How a minibinder meets the DNA-binding face of ArsR

The target is ArsR, the arsenic resistance operon repressor from the Terrabacteria group, a protein that shuts off its genes by binding DNA. The binder is a small helical protein of 88 residues.

Target, ArsR: MSIQTDVDISGTAAGLKALGDPVRLRLLQELAGRPGGESCVCDLLELFDLSQPTISHHLKVLRGAGLVVSERRGTWMYYRVVTDAVRQLSDALRAMAVVSGSVEECR
Starting binder: GAREALEKLLKNPKVAEKFKEFISEEDYKEILREAKEKAPELVLYNILDMVSQDEEDLREFVELFKNNTNDRFILEAIDEFYNKVIGQ

The predicted pose of the binder on its target:
């Protein structure tokens, strides 16, 4: 796959907007650090001094941006990082870190 | 209290019927068991999280619950969840 100048700006902006919050960035980090990249909400609540509705809100935002998926297992919801989506954001940012080899002077 | 109010809400025929359309009867029975054994706010918030995966489902369940209870603990918890998840 080519890392070209045709970055999906709309999708990249949506994903970055979803991660532009310290709680959501920390949630993604925490999920990614767990086995299988997944966790139930109960375990996440133990790590954050936040209410369950607040955590659920943040997970909904991440899910709406395609950065996590959810799955019901019995009577509980599990959330998992979508690693391909995170990698796509990383690739988009990396493409913008490439600087032209020449600078033209204005006259 | 809050536990009795939650059990009464979940056993209400209209609520039970809607839940069985949403999840298996086996899982519904497990939710009833959890309502007897676990903290009422934990069980309620987990239910709300489960139905909130689709915004229309959340609206339907919130309306259904609010129309079938007058318990202040349940109503306040539902409002907090809905405002956090939908309001922002």
């Amino acid at each position: 796959m080519s890392i070209q100048t045709d970055v999906d700006i709309s999708g990249t902006a949506a994903g970055l907007k979803a991660l532009g919050d310290p709680v959501r960035l920390r949630l993604l980090q925490e999920l990614a650090g767990r086995p299988g990249g997944e966790s139930c909400v109960c375990d996440l609540l133990e790590l954050f001094d936040l209410s369950q509705p607040t955590i659920s809100h943040h997970l909904k935002v991440l899910r709406g941006a395609g950065l996590v998926v959810s799955e019901r297992r019995g009577t509980w919801m599990y959330y998992r990082v979508v690693t391909d989506a995170v990698r796509q954001l990383s690739d988009a940012l990396r493409a913008m870190a490439v600087v032209s080899g020449s600078v033209e002077e204005c006259r | 209290g809050a536990r009795e109010a939650l059990e009464k809400l979940l056993k209400n025929p209209k609520v039970a019927e809607k839940f069985k359309e949403f999840i298996s009867e086996e899982d519904y029975k497990e939710i009833l068991r959890e309502a007897k054994e676990k903290a009422p706010e934990l069980v309620l918030y987990n239910i709300l999280d489960m139905v909130s995966q689709d915004e229309e489902d959340l609206r339907e369940f919130v309306e259904l619950f609010k129309n079938n209870t007058n318990d202040r603990f349940i109503l306040e918890a539902i409002d907090e969840f809905y405002n956090k998840v939908i309001g922002q």

Models generate every complex described here, and the binding effects are predicted from those modelled interfaces; nothing is measured.

The starting design lays its helices across target helix residues between V41 and R63, and across a strand-and-loop region from S70 to Y79. Binder helix 3 faces the loop: D27 forms a salt bridge with target R72, I31 packs on T75, and E34 hydrogen-bonds to T75 and W76. Helix 4 runs through the middle, with Y45 against target Q52 and P53, D49 hydrogen-bonded to S56 and Y79, and M50 against R72 and M77. Just after it, Q53 hydrogen-bonds to R63, S70 and Y79. Helix 6 closes the far side, where E80, F81, K84 and V85 meet target residues from P53 to K60.

The first variant carries Y45V on helix 4 and I86Y on helix 6. Its predicted affinity falls far below that of the starting design, which remains the best design so far. Y45 originally covers target Q52 and P53, while I86 only grazes K60. The model cannot place this variant reliably, so its new contacts are unknown. Losing the aromatic ring at 45 may contribute, but the two substitutions are not separated.

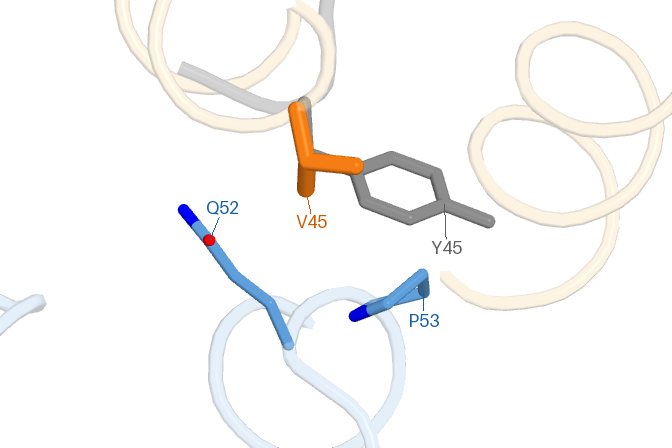
Y45V on the binder, near target Q52 and P53, with the old side chain in gray, the new one in orange and the target's residues in blue. The close-ups each come from a single predicted structure, whose polar contacts are dashed; the discussion ignores those that don't recur across predictions.

Next come D49F on helix 4 and E80L and F81I on helix 6. This variant also scores far below the best design so far, which stays unchanged. D49 starts with hydrogen bonds to target S56 and Y79; E80 packs on P53, and F81 on P53 and S56. Again the modelled placement is too uncertain to read. One likely factor is that phenylalanine's side chain cannot replace an acid's hydrogen bonds, though any of the three changes could matter.

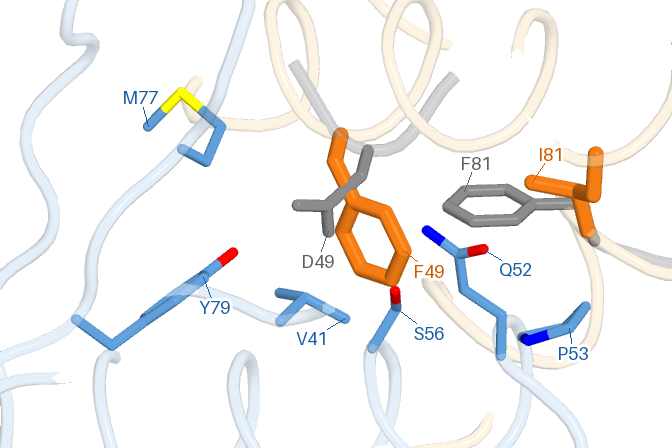
D49F and F81I laid onto the earlier design's pose, near target V41, Q52, P53, S56, M77 and Y79.

N67A changes a single residue on helix 5. Predicted affinity is essentially unchanged, and the substitution is not carried forward. Neither N67 nor A67 makes a steady contact with the target, which probably explains why swapping a polar side chain for a small one matters so little.

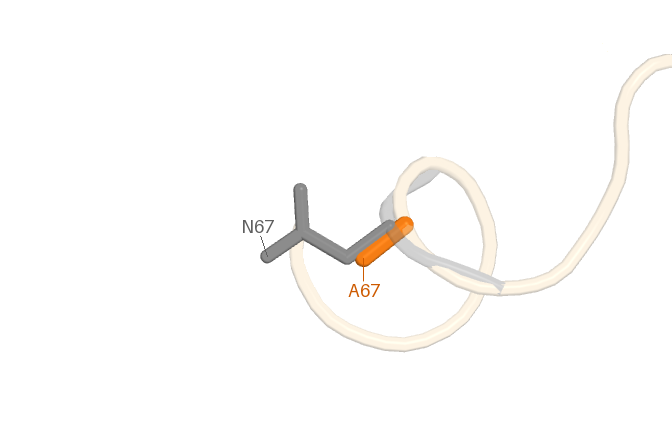
N67A on the binder, with no target residue close enough to be drawn.

Another variant combines E34V on helix 3, Y45H on helix 4 and K84H on helix 6. The modelled interface deteriorates greatly, so the best design so far is still the starting one. Before the change, E34 hydrogen-bonds to target T75 and W76, Y45 packs on Q52 and P53, and K84 lies against P53 and T54 while its backbone hydrogen-bonds to H57. No trustworthy placement shows what follows. Valine's side chain cannot form hydrogen bonds, a plausible part of the loss, but the shares of the three cannot be told apart.

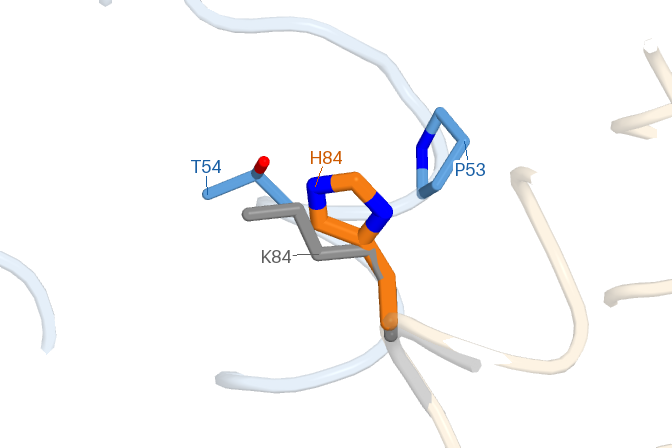
K84H on the binder, near target P53 and T54.

Q53E, in the loop after helix 4, is now joined by K84E and V85F on helix 6. Predicted affinity is much lower, and nothing is kept. Q53 normally reaches target R63, S70 and Y79 with hydrogen bonds and packs on M77; V85 packs on S56, H57 and K60. The variant's pose is unreliable. Exchanging a neutral amide for a negative charge at 53 may disturb that network, but the other two substitutions are equally open to suspicion.

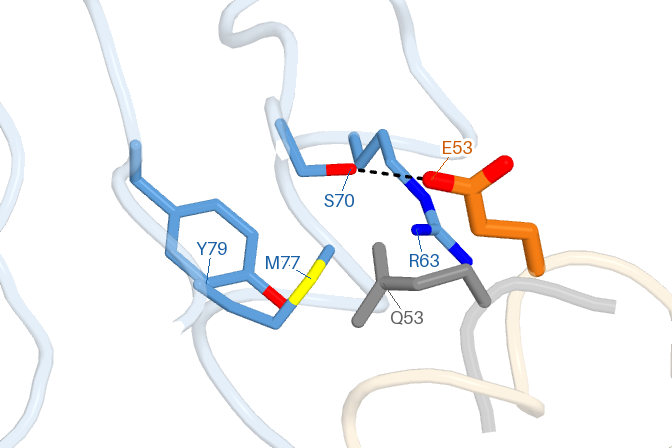
Q53E on the binder, near target R63, S70, M77 and Y79.

The next variant contains E34Q on helix 3, M50I on helix 4 and K84T on helix 6. It scores above the starting design and becomes the best design so far, with all three substitutions carried forward. Q34 keeps its hydrogen bond to target T75 but loses the one to W76. I50 still packs on R72 and M77 and adds T75, while T84 retains the contacts K84 had. Elsewhere, the backbone of F22 gains a hydrogen bond to R72, D49 trades its hydrogen bond to Y79 for packing on M77, and V85 loses a backbone hydrogen bond to K60. The added greasy contact at 50 may help, but the trio shares the credit.

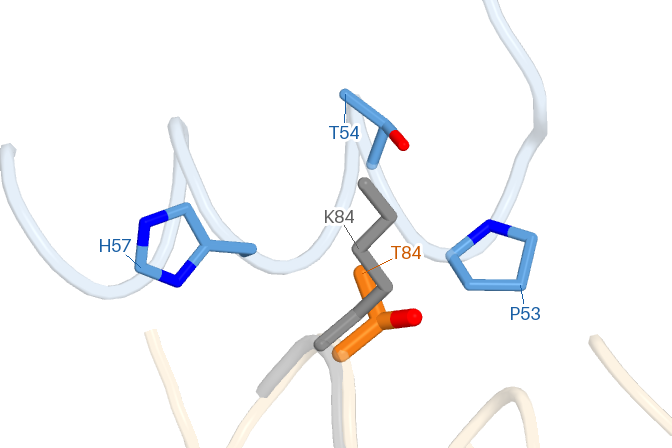
K84T on the binder, near target P53, T54 and H57.

I50V then tests position 50 alone. The variant scores far below the best design so far and is dropped. V50 still packs on target R72 and M77, but exchanges T75 for W76. D27 gains packing on T75, whereas Q53 loses its hydrogen bond to Y79 and V85 its packing on S56. Valine is slightly smaller than isoleucine, so it may fill this spot less well, although the listed contacts hardly account for so large a drop.

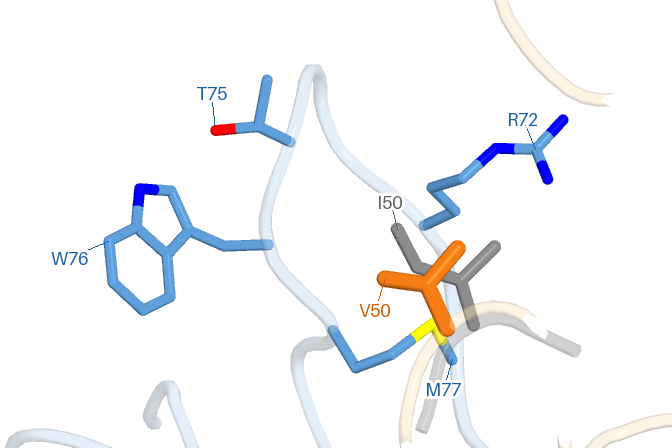
I50V on the binder, near target R72, T75, W76 and M77.

At position 34 on helix 3, the single substitution is Q34Y. Its predicted affinity is far lower, and Q34 stays. The glutamine's hydrogen bond to target T75 disappears, and the tyrosine makes only marginal contact with T75 and W76. The likely problem is size: a bulky ring takes the place of a slimmer polar chain without settling against the target.

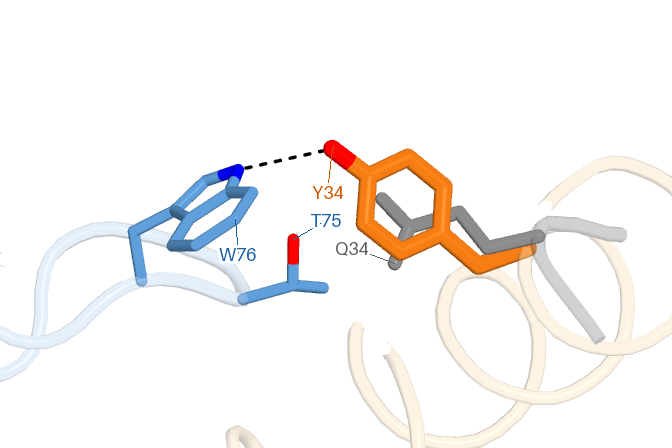
Q34Y on the binder, near target T75 and W76.

Helix 5 supplies both changes in the next variant, E55D and V62T. Predicted affinity rises, and both are carried into the best design so far. E55 had no steady contact, whereas D55 forms a salt bridge with target K60; position 62 touches nothing before or after. D27 also gains packing on T75 and D49 regains its hydrogen bond to Y79, while Q88 leaves H57. The opposite charges of D55 and K60 offer a reasonable explanation, though V62T is not tested separately.

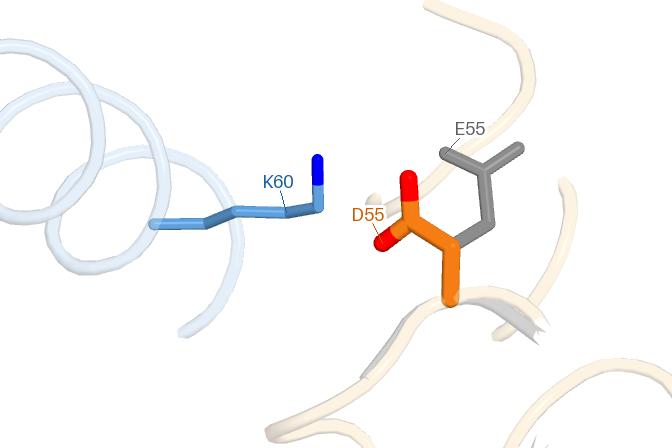
E55D on the binder, near target K60.

Two helix 4 positions change together in Y45D and D49F. The modelled interface becomes far worse, and neither substitution is kept. D45 holds on to target Q52 but loses P53. F49 packs on the target's V41, I55, S56 and M77, yet gives up the hydrogen bonds to S56 and Y79. More greasy contact evidently does not rescue the pair, perhaps because those polar partners go unsatisfied.

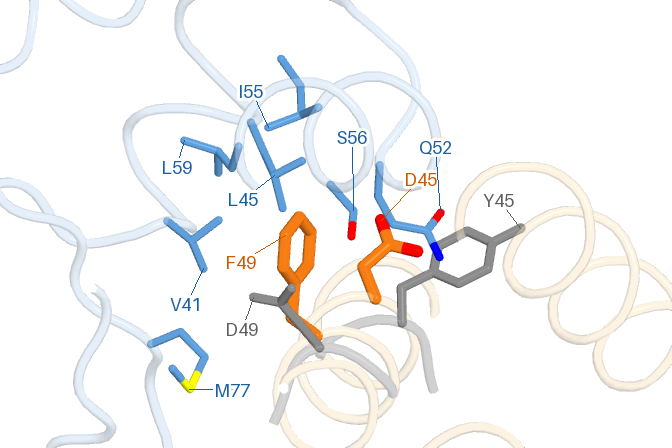
Y45D and D49F on the binder, near target V41, L45, Q52, I55, S56, L59 and M77.

D49E changes the same helix 4 position by itself. This variant scores above the best design so far and replaces it. E49 preserves the hydrogen bonds to target S56 and Y79, still packs on M77, and adds packing on V41 and Y79. Glutamate has the same charge as aspartate but a longer side chain, which probably lets it cover more of the target without giving up its polar contacts.

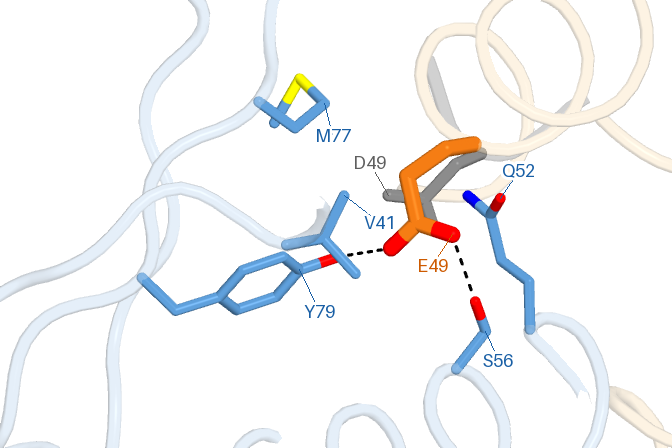
D49E on the binder, near target V41, Q52, S56, M77 and Y79.

Y45F removes only a hydroxyl group from helix 4. Predicted affinity stays about the same, so the best design so far keeps its tyrosine. F45 packs on target Q52 and P53 just as Y45 does, and Q88 regains contact with H57. The ring, rather than the hydroxyl, seems to do the work here.

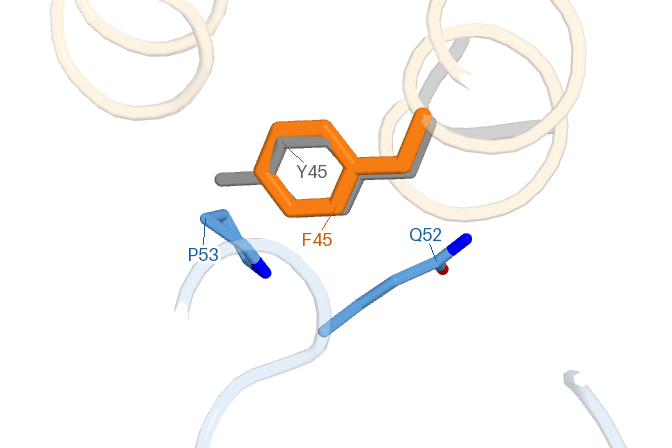
Y45F on the binder, near target Q52 and P53.

I31L on helix 3 appears alongside K38M and A39D in the following loop. The variant scores level with the best design so far and is not adopted. L31 packs on target T75 as I31 did, M38 newly packs on W76, and position 39 makes no steady contact in either form. D27, however, loses its packing on T75. Leucine and isoleucine are similar in size and greasiness, which fits the small effect, though opposing effects could be hidden within the set.

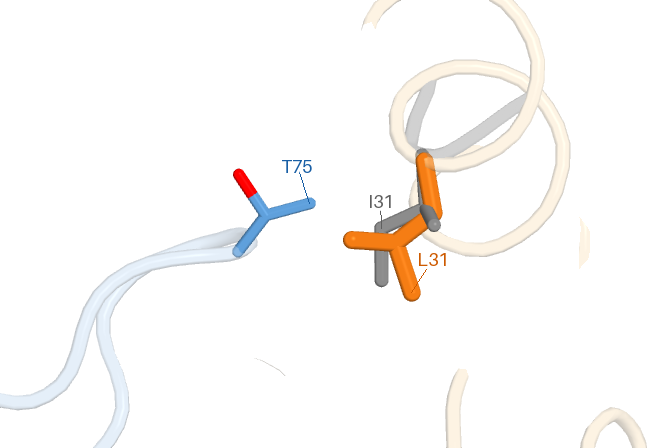
I31L on the binder, near target T75.

I31K puts a lysine at that helix 3 position with no other change. Predicted affinity drops sharply, and I31 remains. The binder shifts on the target, and K31 makes no steady contact. I23 loses its packing on R72, D27 its salt bridge with R72, and Q34 its hydrogen bond to T75. A charged side chain is probably a poor replacement for a greasy one at this packed site.

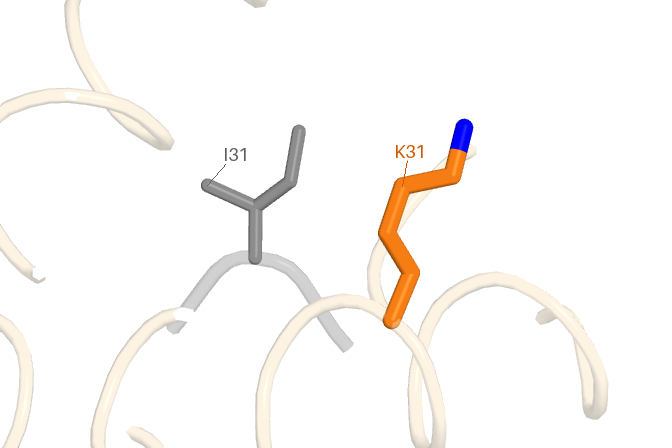
I31K, with the old binder laid onto the new pose and no target residue close enough to be drawn.

Y45I and Q53E are paired in another variant. It falls far below the best design so far, which is unchanged. I45 touches target Q52 but not P53. E53 keeps its backbone hydrogen bond to R63 and packs on that residue, but loses its side chain's hydrogen bonds to R63, S70 and Y79 and its packing on M77. E80 also leaves P53, and V85 leaves S56. The amide of glutamine appears to suit this polar cluster better than a carboxylate, but the pairing leaves the blame shared.

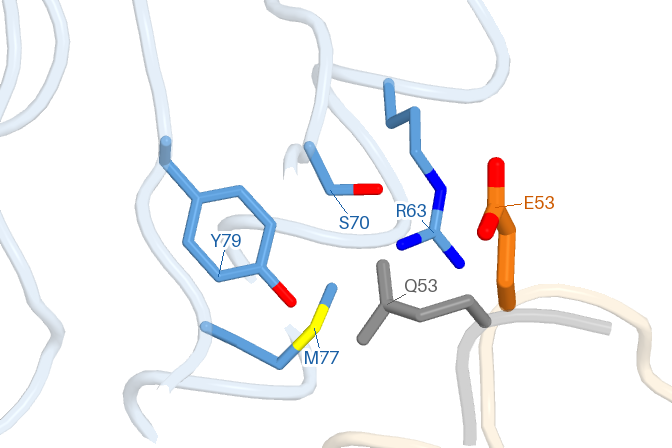
Q53E on the binder, near target R63, S70, M77 and Y79.

The next set is I23Q on helix 2, D27T on helix 3 and D55F on helix 5. Its predicted affinity is far lower, and none is retained. Q23 still packs on target R72 but loses a backbone hydrogen bond to it. T27 loses the salt bridge with R72 and nearly all contact with the loop, while F55 packs on K60 in place of its salt bridge. V85 also loses S56. Removing two negative charges that face positive residues is a likely cost, though the substitutions are not separated.

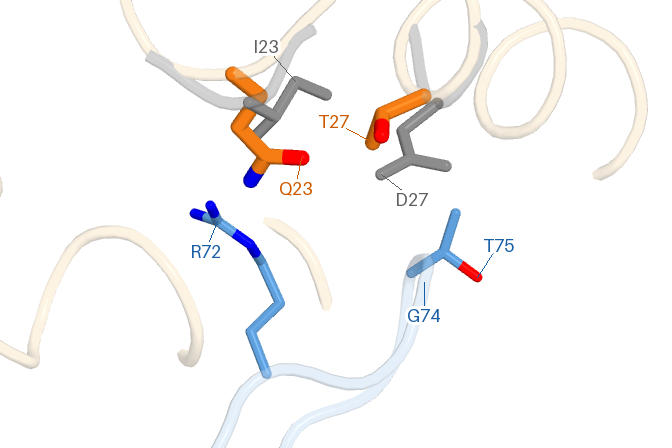
I23Q and D27T on the binder, near target R72, G74 and T75.

Y45R on helix 4 is combined with D55Y on helix 5. The modelled interface deteriorates greatly, leaving the best design so far in place. R45 keeps target Q52 but not P53, and Y55 packs on K60 without a salt bridge. Binder E49 and S52 pick up new polar contacts with K60, but E49 stops packing on Y79, T84 loses its backbone hydrogen bond to H57, and V85 leaves S56. Losing the ring at 45 may outweigh those gains, although D55Y could contribute as well.

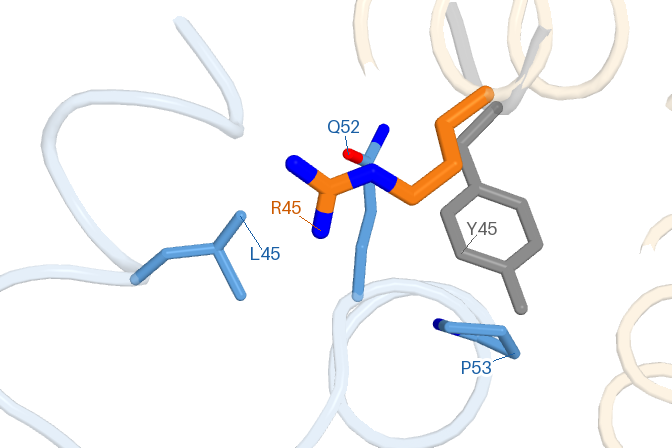
Y45R on the binder, near target L45, Q52 and P53.

The best design overall is therefore the one that gained D49E, on top of E34Q, M50I, K84T, E55D and V62T. Its predicted affinity is far higher than that of the starting design.

Final binder: GAREALEKLLKNPKVAEKFKEFISEEDYKEILRQAKEKAPELVLYNILEIVSQDDEDLREFTELFKNNTNDRFILEAIDEFYNTVIGQ

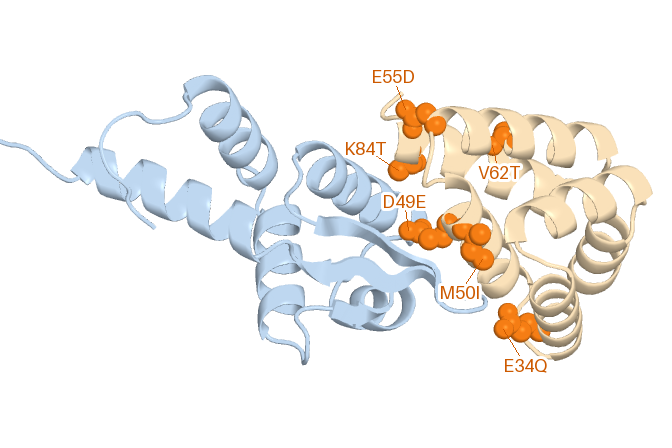
The whole final complex, with the target in pale blue, the binder in pale orange and the side chains that differ from the start shown as orange spheres.

Taken together, the predictions favor a binder that matches each patch of ArsR with its own kind of side chain. Against target Q52 and P53, position 45 wants a large aromatic: tyrosine and phenylalanine score alike, while valine, histidine, aspartate, isoleucine and arginine appear only in combinations that score far lower. Position 49 favors an acid that can hydrogen-bond to S56 and Y79, with glutamate predicted better than aspartate; phenylalanine there does poorly, though never on its own.

Near R72, T75 and M77, greasy side chains of the right size matter. Isoleucine at 50 is clearly preferred to valine, and position 31 accepts isoleucine, probably leucine, but not lysine. Glutamine at 34 suits T75 better than tyrosine does. Acids at 27 and 55 can pair with R72 and K60, and glutamine at 53 serves the cluster of R63, S70 and Y79; replacements at these three positions were tried only in company, so their individual worth is less certain. The same caution covers helix 6, where threonine at 84 is compatible with a strong prediction.

What to avoid is trading a polar partner for bulk, placing charge where a greasy side chain packs, or trimming a snug contact. Positions away from the target, such as 67, offer little to gain or lose.